User: The target is a bacterial DUF86 domain-containing protein.

Target sequence: MELEARKLLEDIRLAADRITSFIAGESLDTFRANELLRSAVERQFEIIGEALHRLERFSPAIAARISDYRRIIAFRNILIHGYDIIDVEVVWDAASIKLSVLKRQVEELAQSS

Starting minibinder sequence: GETLFEMLFREALRFLRQLLEVKEGFGIKLTLEEAYEIALGALEEDVKDDGFSEEESEDFVRWFKRTIERLRGMSLREAVEEIERMR

This is the structural model for those sequences.
């Protein structure tokens, strides 16, 4: 695996770990009430989506092994270039449920080389 | 080979399709104008990252703006289908 792809996967892994840490012990209700926490989580999704977009362009075969990467890139583009479009519940679902699959897939890819 | 205009067309359509997939998959309210602004922003980042000048992409960006303006009133799905026919 090329060094650039390995670096991008590491960036994704670290950002995903930060989200996990940020929401530990939280619920949808506490997340909804905490604008600072929401902003922090959204920032990490922006980092993940950016790294996935760069990975897709650099090594499409590696990016394709991350099952939801297109949706994550689109999610990032909405967060960055949109304005107040995404409901807090969608962000919470991504952070609390969908993120674990991404973390596992990225960890497996990083170890396979 | 593929011209810069053709490459930007393909990438812009790809971004719009991704947005349509998220809109329909998550039930997000997303107008054609909002999708255009998001897709253009993402495209302009790629143009800059690839080292192309604003002048080099100007013809496509102007065409994209005019095209979305002509399609005003369409749903995102309808607009994507129409743009796909333009190739």
């Amino acid at each position: 695996m090329e060094l650039e792809a390995r670096k991008l996967l590491e960036d994704i892994r670290l950002a995903a770990d930060r989200i996990t840490s940020f929401i530990a012990g939280e619920s949808l209700d506490t997340f909804r009430a905490n604008e600072l926490l929401r902003s922090a989580v959204e920032r990490q999704f922006e980092i993940i989506g950016e790294a996935l977009h760069r990975l897709e362009r650099f090594s499409p075969a590696i990016a394709a092994r991350i099952s939801d990467y297109r949706r994550i890139i689109a999610f990032r583009n909405i967060l960055i270039h949109g304005y107040d479009i995404i409901d807090v519940e969608v962000v919470w679902d991504a952070a609390s449920i969908k993120l674990s699959v991404l973390k596992r897939q990225v960890e497996e890819l990083a170890q396979s080389s | 080979g593929e011209t810069l205009f053709e490459m930007l067309f393909r990438e812009a359509l790809r971004f719009l399709r991704q947005l349509l997939e998220v809109k329909e998959g998550f039930g997000i309210k997303l107008t054609l104008e909002e999708a255009y602004e998001i897709a253009l922003g993402a495209l302009e980042e790629d143009v800059k990252d690839d080292g192309f000048s604003e002048e080099e992409s100007e013809d496509f960006v102007r065409w994209f703006k005019r095209t979305i303006e002509r399609l005003r009133g369409m749903s995102l799905r309808e607009a994507v289908e129409e743009i796909e026919r333009m190739r």

Model: All structures and binding effects here are computed rather than measured, and reflect how a structure prediction model rates the interface.

User: What does E34→F do in the binder's second helix?

Model: It is strongly disfavored by the calculation. E34 rests against target I85, whereas the phenylalanine finds no lasting partner, so a nearby hydrophobic residue is apparently not enough to make room for an aromatic ring. The starting sequence remains the working design.

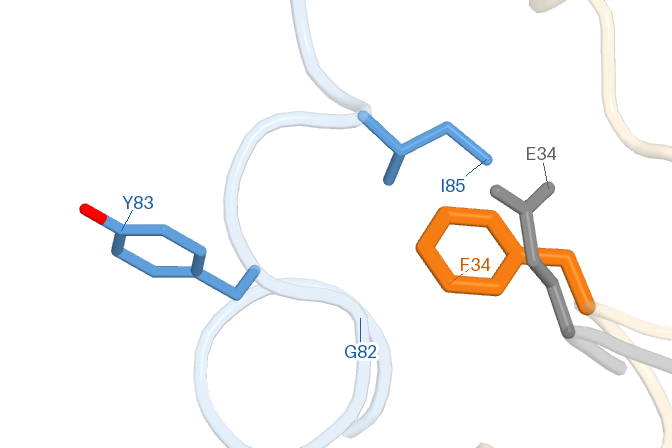
E34→F near target G82, Y83 and I85, with the old side chain gray, the new one orange and target residues blue. Only one of the repeated predictions is pictured each time, with dashes for its possible hydrogen bonds; the discussion ignores those that don't recur across predictions.

User: And E34→S at the same position?

Model: Predicted binding is about unchanged, and E34 stays. Serine only grazes target I85, which suggests that the glutamate's contact is dispensable and that phenylalanine's penalty comes from its bulk or nonpolar character.

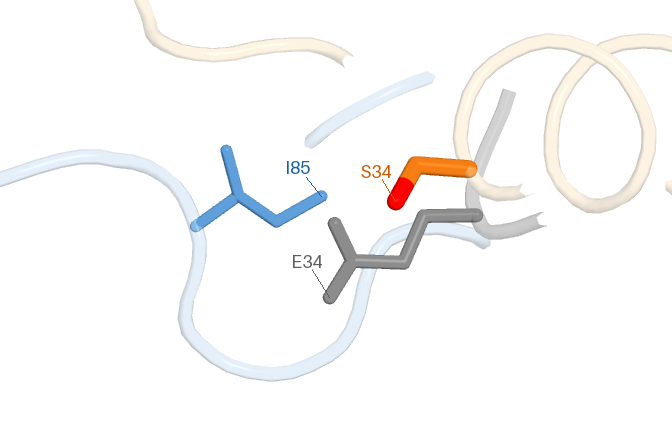
E34→S beside target I85.

User: How does E21→V in the first helix fare?

Model: This design is inferior by the score and is set aside. E21 lightly contacts target R71, while valine makes no consistent contact. Losing a negative charge near that arginine may be the cost.

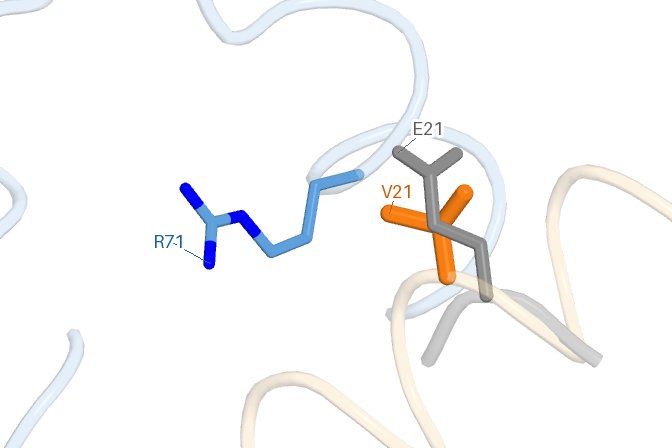
E21→V near target R71.

User: What about G41→F in the second helix?

Model: It is predicted to destabilize the complex greatly, so glycine stays. G41 hardly reaches target H81. The phenylalanine lies against that histidine, but binder E45 stops packing there, so the new contact may come at the expense of a more useful one.

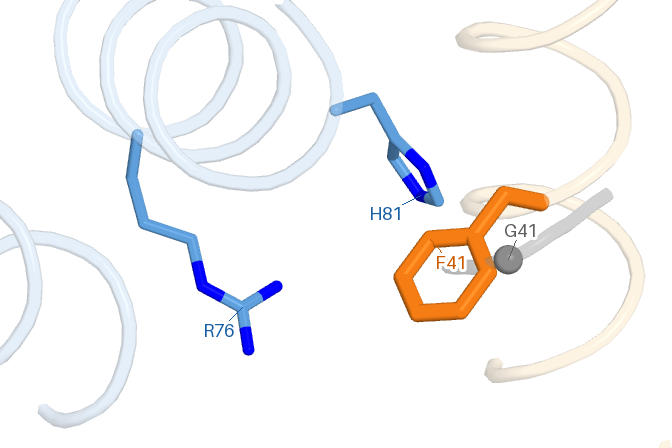
G41→F with target R76 and H81.

User: One turn further along, what happens with E45→H?

Model: The calculation heavily disfavors it, and E45 is retained. The glutamate forms a salt bridge with target R76 and both hydrogen-bonds to and rests against target H81, despite the like charge of target E50 nearby. With histidine, the binder cannot be placed reliably, so its contacts are unknown. The carboxylate probably anchors this region.

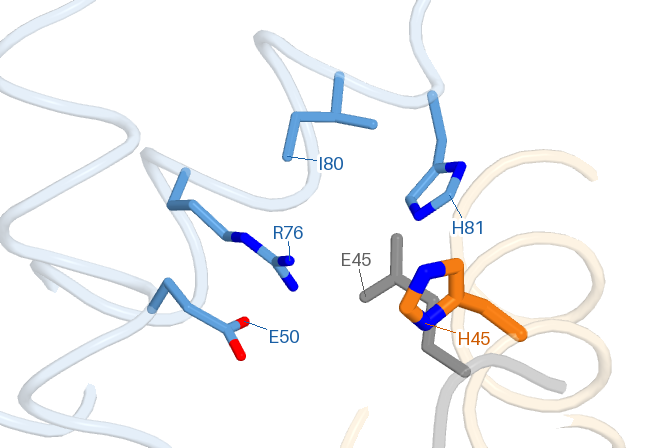
E45→H among target E50, R76, I80 and H81.

User: What does R17→E do in the first helix?

Model: It is predicted to boost binding. R17 has no stable partner, whereas glutamate forms a salt bridge with target R70, and binder I28 gains contact with target I86. Reversing the charge plausibly suits this basic part of the target. The working design now carries E17.

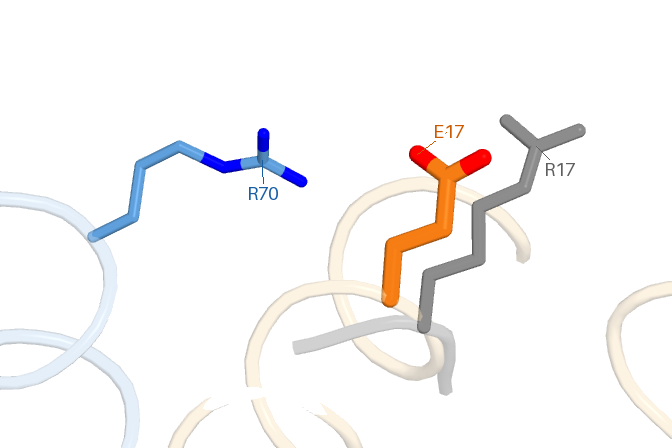
R17→E beside target R70.

User: And L19→Y, also in the first helix?

Model: By the score it is far inferior, so leucine stays. L19 sits against target A74 and I78, and tyrosine keeps only I78. Binder A42 gains contact with target N77, but binder F15 and Q18 lose their packing with target H53 and R70, respectively. The larger, more polar ring may shift the helix.

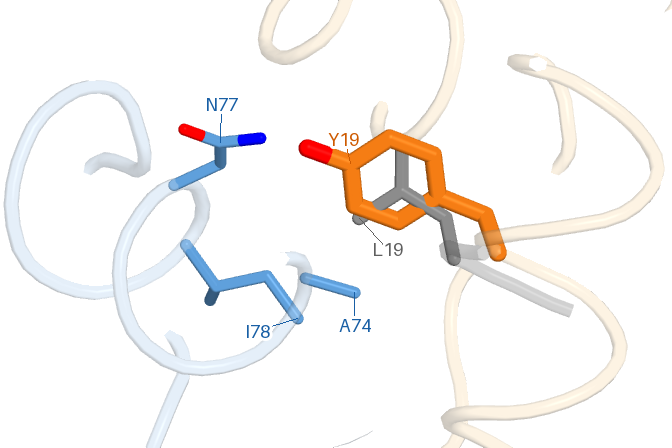
L19→Y with target A74, N77 and I78.

User: How about V22→A, a turn along that helix?

Model: The calculation strongly favors it, and A22 joins the working design. Valine presses against target R71, A74 and I78, while alanine only brushes them. The contacts alone do not explain the gain, though a smaller side chain may let the helix settle more comfortably.

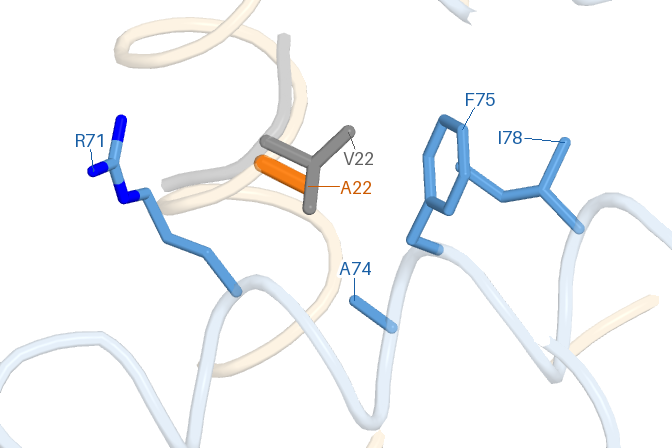
V22→A facing target R71, A74, F75 and I78.

User: What does I38→A do in the second helix?

Model: This mutation is predicted to diminish binding sharply and is dropped. Isoleucine nestles against target N77, I78, H81 and G82. Alanine keeps only faint contact with the first three, and binder F26 loses target V90. The shorter side chain probably leaves a gap in the interface.

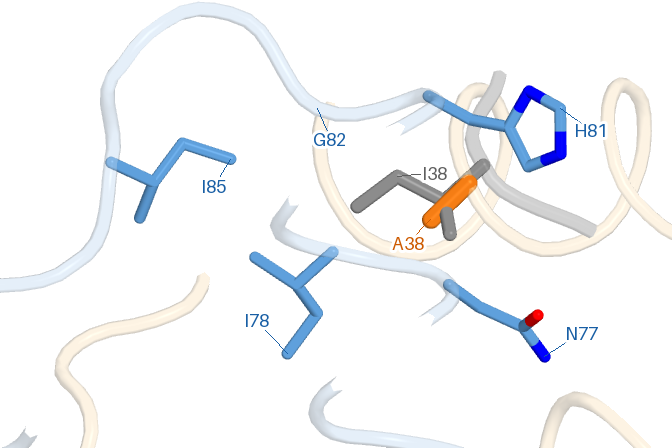
I38→A near target N77, I78, H81 and G82.

User: What about F26→W in the first helix?

Model: The design is superior by the score, so W26 is carried forward. Phenylalanine contacts target R71, F75, V90 and K98. Tryptophan gives up V90 but adds target D68, I72 and A94, while binder I28 trades target I86 for F75. The broader ring seems to cover this patch more fully.

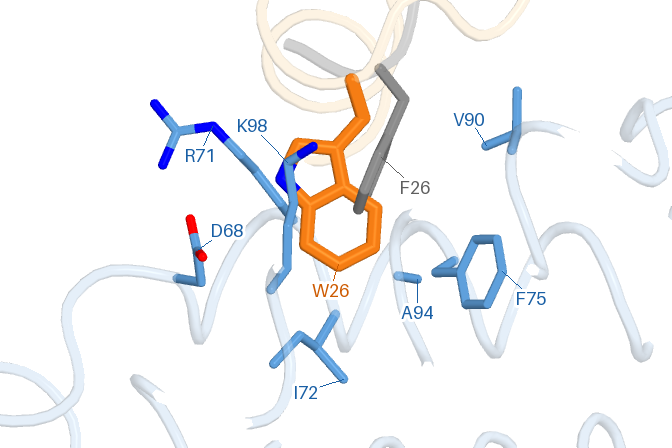
F26→W among target D68, R71, I72, F75, V90, A94 and K98.

User: And L30→M, in the loop between those helices?

Model: The calculation has no real preference, and leucine stays. L30 leans on target I85, while methionine skims target I78 and I85. The backbone hydrogen bond from binder A42 to target H81 also disappears, at no evident cost. A flexible hydrophobic chain of similar size appears acceptable here.

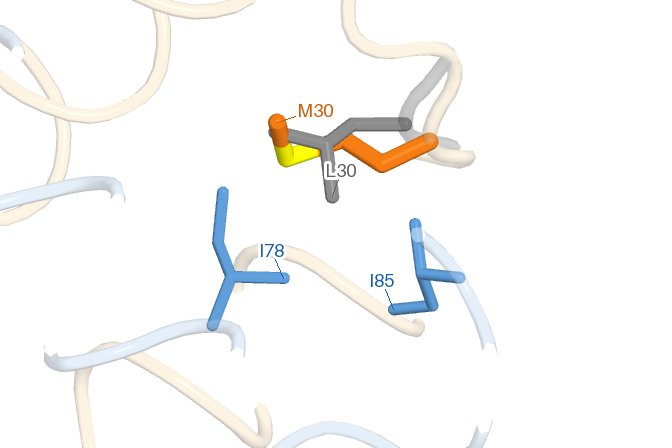
L30→M near target I78 and I85.

User: How does A42→Q in the second helix turn out?

Model: It is predicted to destabilize the complex and is not kept. Glutamine preserves alanine's backbone hydrogen bond to target H81, adds hydrogen bonds to target R76 and H81, and touches target N77. However, binder D46 loses its packing against target H53. That loss, or the cost of burying a polar group, may outweigh the added bonds.

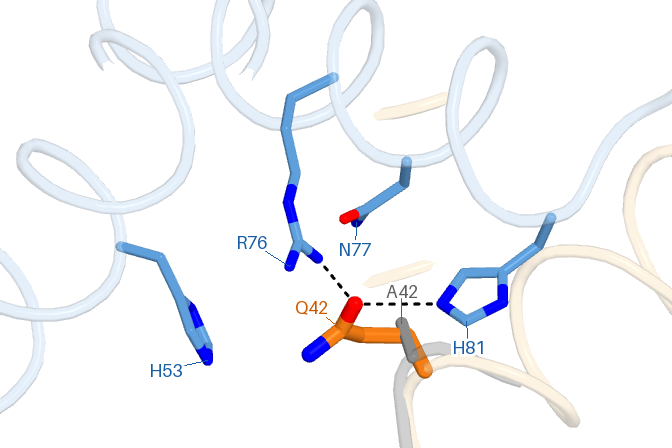
A42→Q with target H53, R76, N77 and H81.

User: What about M7→R, early in the first helix?

Model: It is roughly level with the working design, which keeps M7. Methionine has no persistent target contact. Arginine brings a positive charge near target R57, but any repulsion seems too weak to matter.

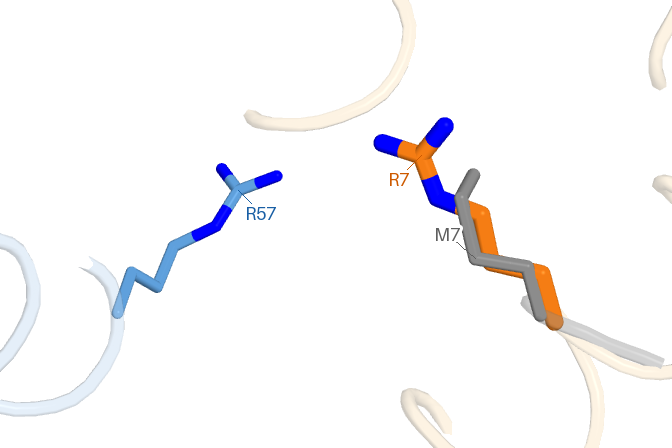
M7→R near target R57.

User: What does D50→A do in the second helix?

Model: Predicted binding hardly moves, and D50 remains. The aspartate's salt bridge with target R57 is lost, and alanine offers nothing in its place. Binder D46 also pairs with that arginine, which may make the bridge redundant.

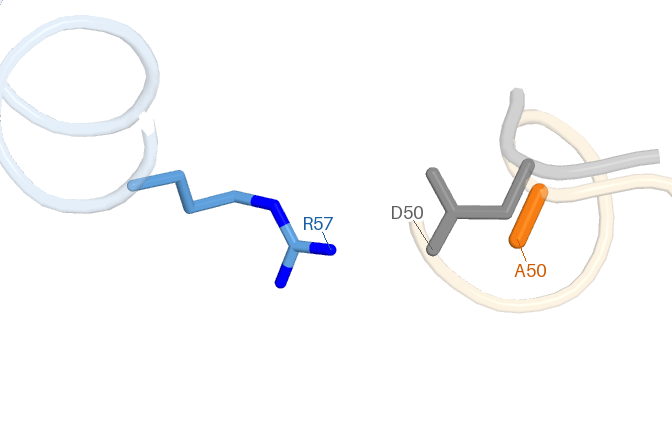
D50→A beside target R57.

User: Returning to binder position 38, how does I38→Q fare?

Model: It is strongly disfavored by the calculation, so isoleucine stays. Glutamine touches target I78 and H81 and hydrogen-bonds to their backbones, but lacks isoleucine's packing with target N77 and G82. Binder D46 gains packing with target R57, yet binder I28 loses target V90, and target H81 loses both the A42 backbone bond and the E45 packing from the binder. Together with the alanine result, this suggests the site needs hydrophobic bulk.

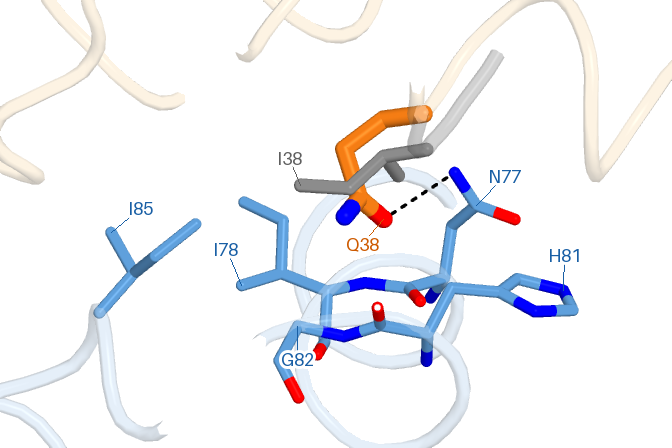
I38→Q near target N77, I78, H81 and G82.

User: And L30→W in the loop?

Model: Tryptophan is predicted to diminish binding, and L30 is retained. The ring gives up leucine's contact with target I85 and only grazes target I78. Binder L19 also loses target A74, and binder A42 loses its bond to target H81. Since methionine is tolerated, the rigid ring is probably too bulky.

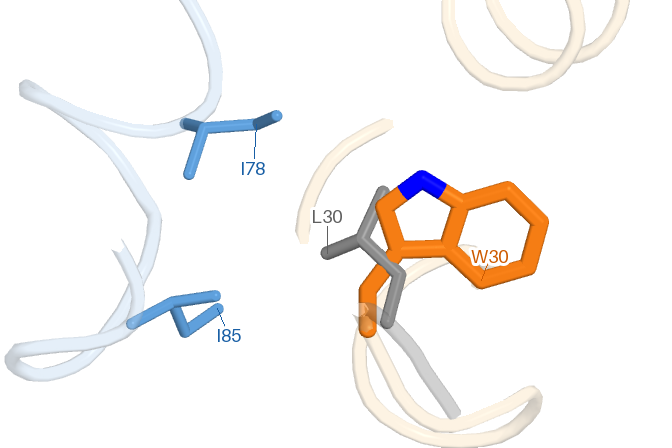
L30→W with target I78 and I85.

User: What happens with G41→H in the second helix?

Model: The score is about the same, so glycine stays. Histidine turns glycine's slight contact with target H81 into close packing, while binder A42 loses its backbone bond there. Unlike phenylalanine, it spares the packing of binder E45, which may explain why this ring is tolerated.

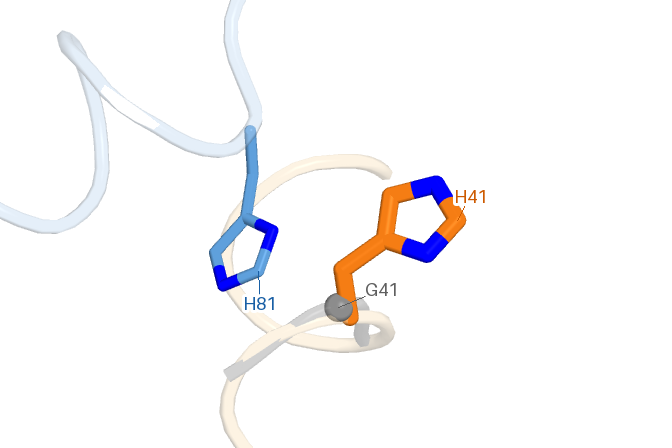
G41→H beside target H81.

User: Which design is best overall, and what does this target want from a binder?

Model: The best combines R17→E, V22→A and F26→W. It is far superior to the start by the score, and its interface is predicted with confidence.

Final sequence: GETLFEMLFREALRFLEQLLEAKEGWGIKLTLEEAYEIALGALEEDVKDDGFSEEESEDFVRWFKRTIERLRGMSLREAVEEIERMR

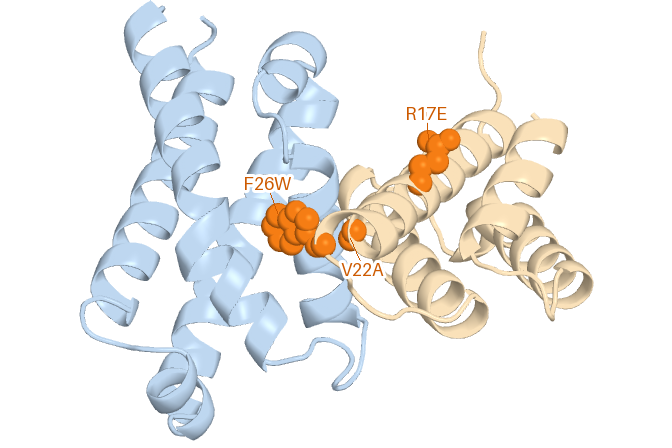
The final complex, with the target pale blue, the binder pale orange and the side chains changed by R17→E, V22→A and F26→W as orange spheres.

The predictions favor a closely fitted hydrophobic center around target A74 and I78, with leucine at binder position 19, isoleucine at 38 and a small alanine at 22. Extra bulk pays at binder position 26, where tryptophan spans the patch around target F75. Leucine or methionine suits loop position 30, near target I85.

Around this center, they favor acidic side chains facing the target's arginines, especially binder E45 against target R76 and H81. Glutamate is also preferred at binder positions 17 and 21, although in the final model it is E21 that bridges to target R70. Binder D46 and D50 both pair with target R57, and D50 appears dispensable.

The calculations argue against tyrosine at binder position 19, valine at 21, tryptophan at 30, phenylalanine at 34 or 41, alanine at 38 and histidine at 45. They also disfavor glutamine at 38 or 42, even though it adds hydrogen bonds.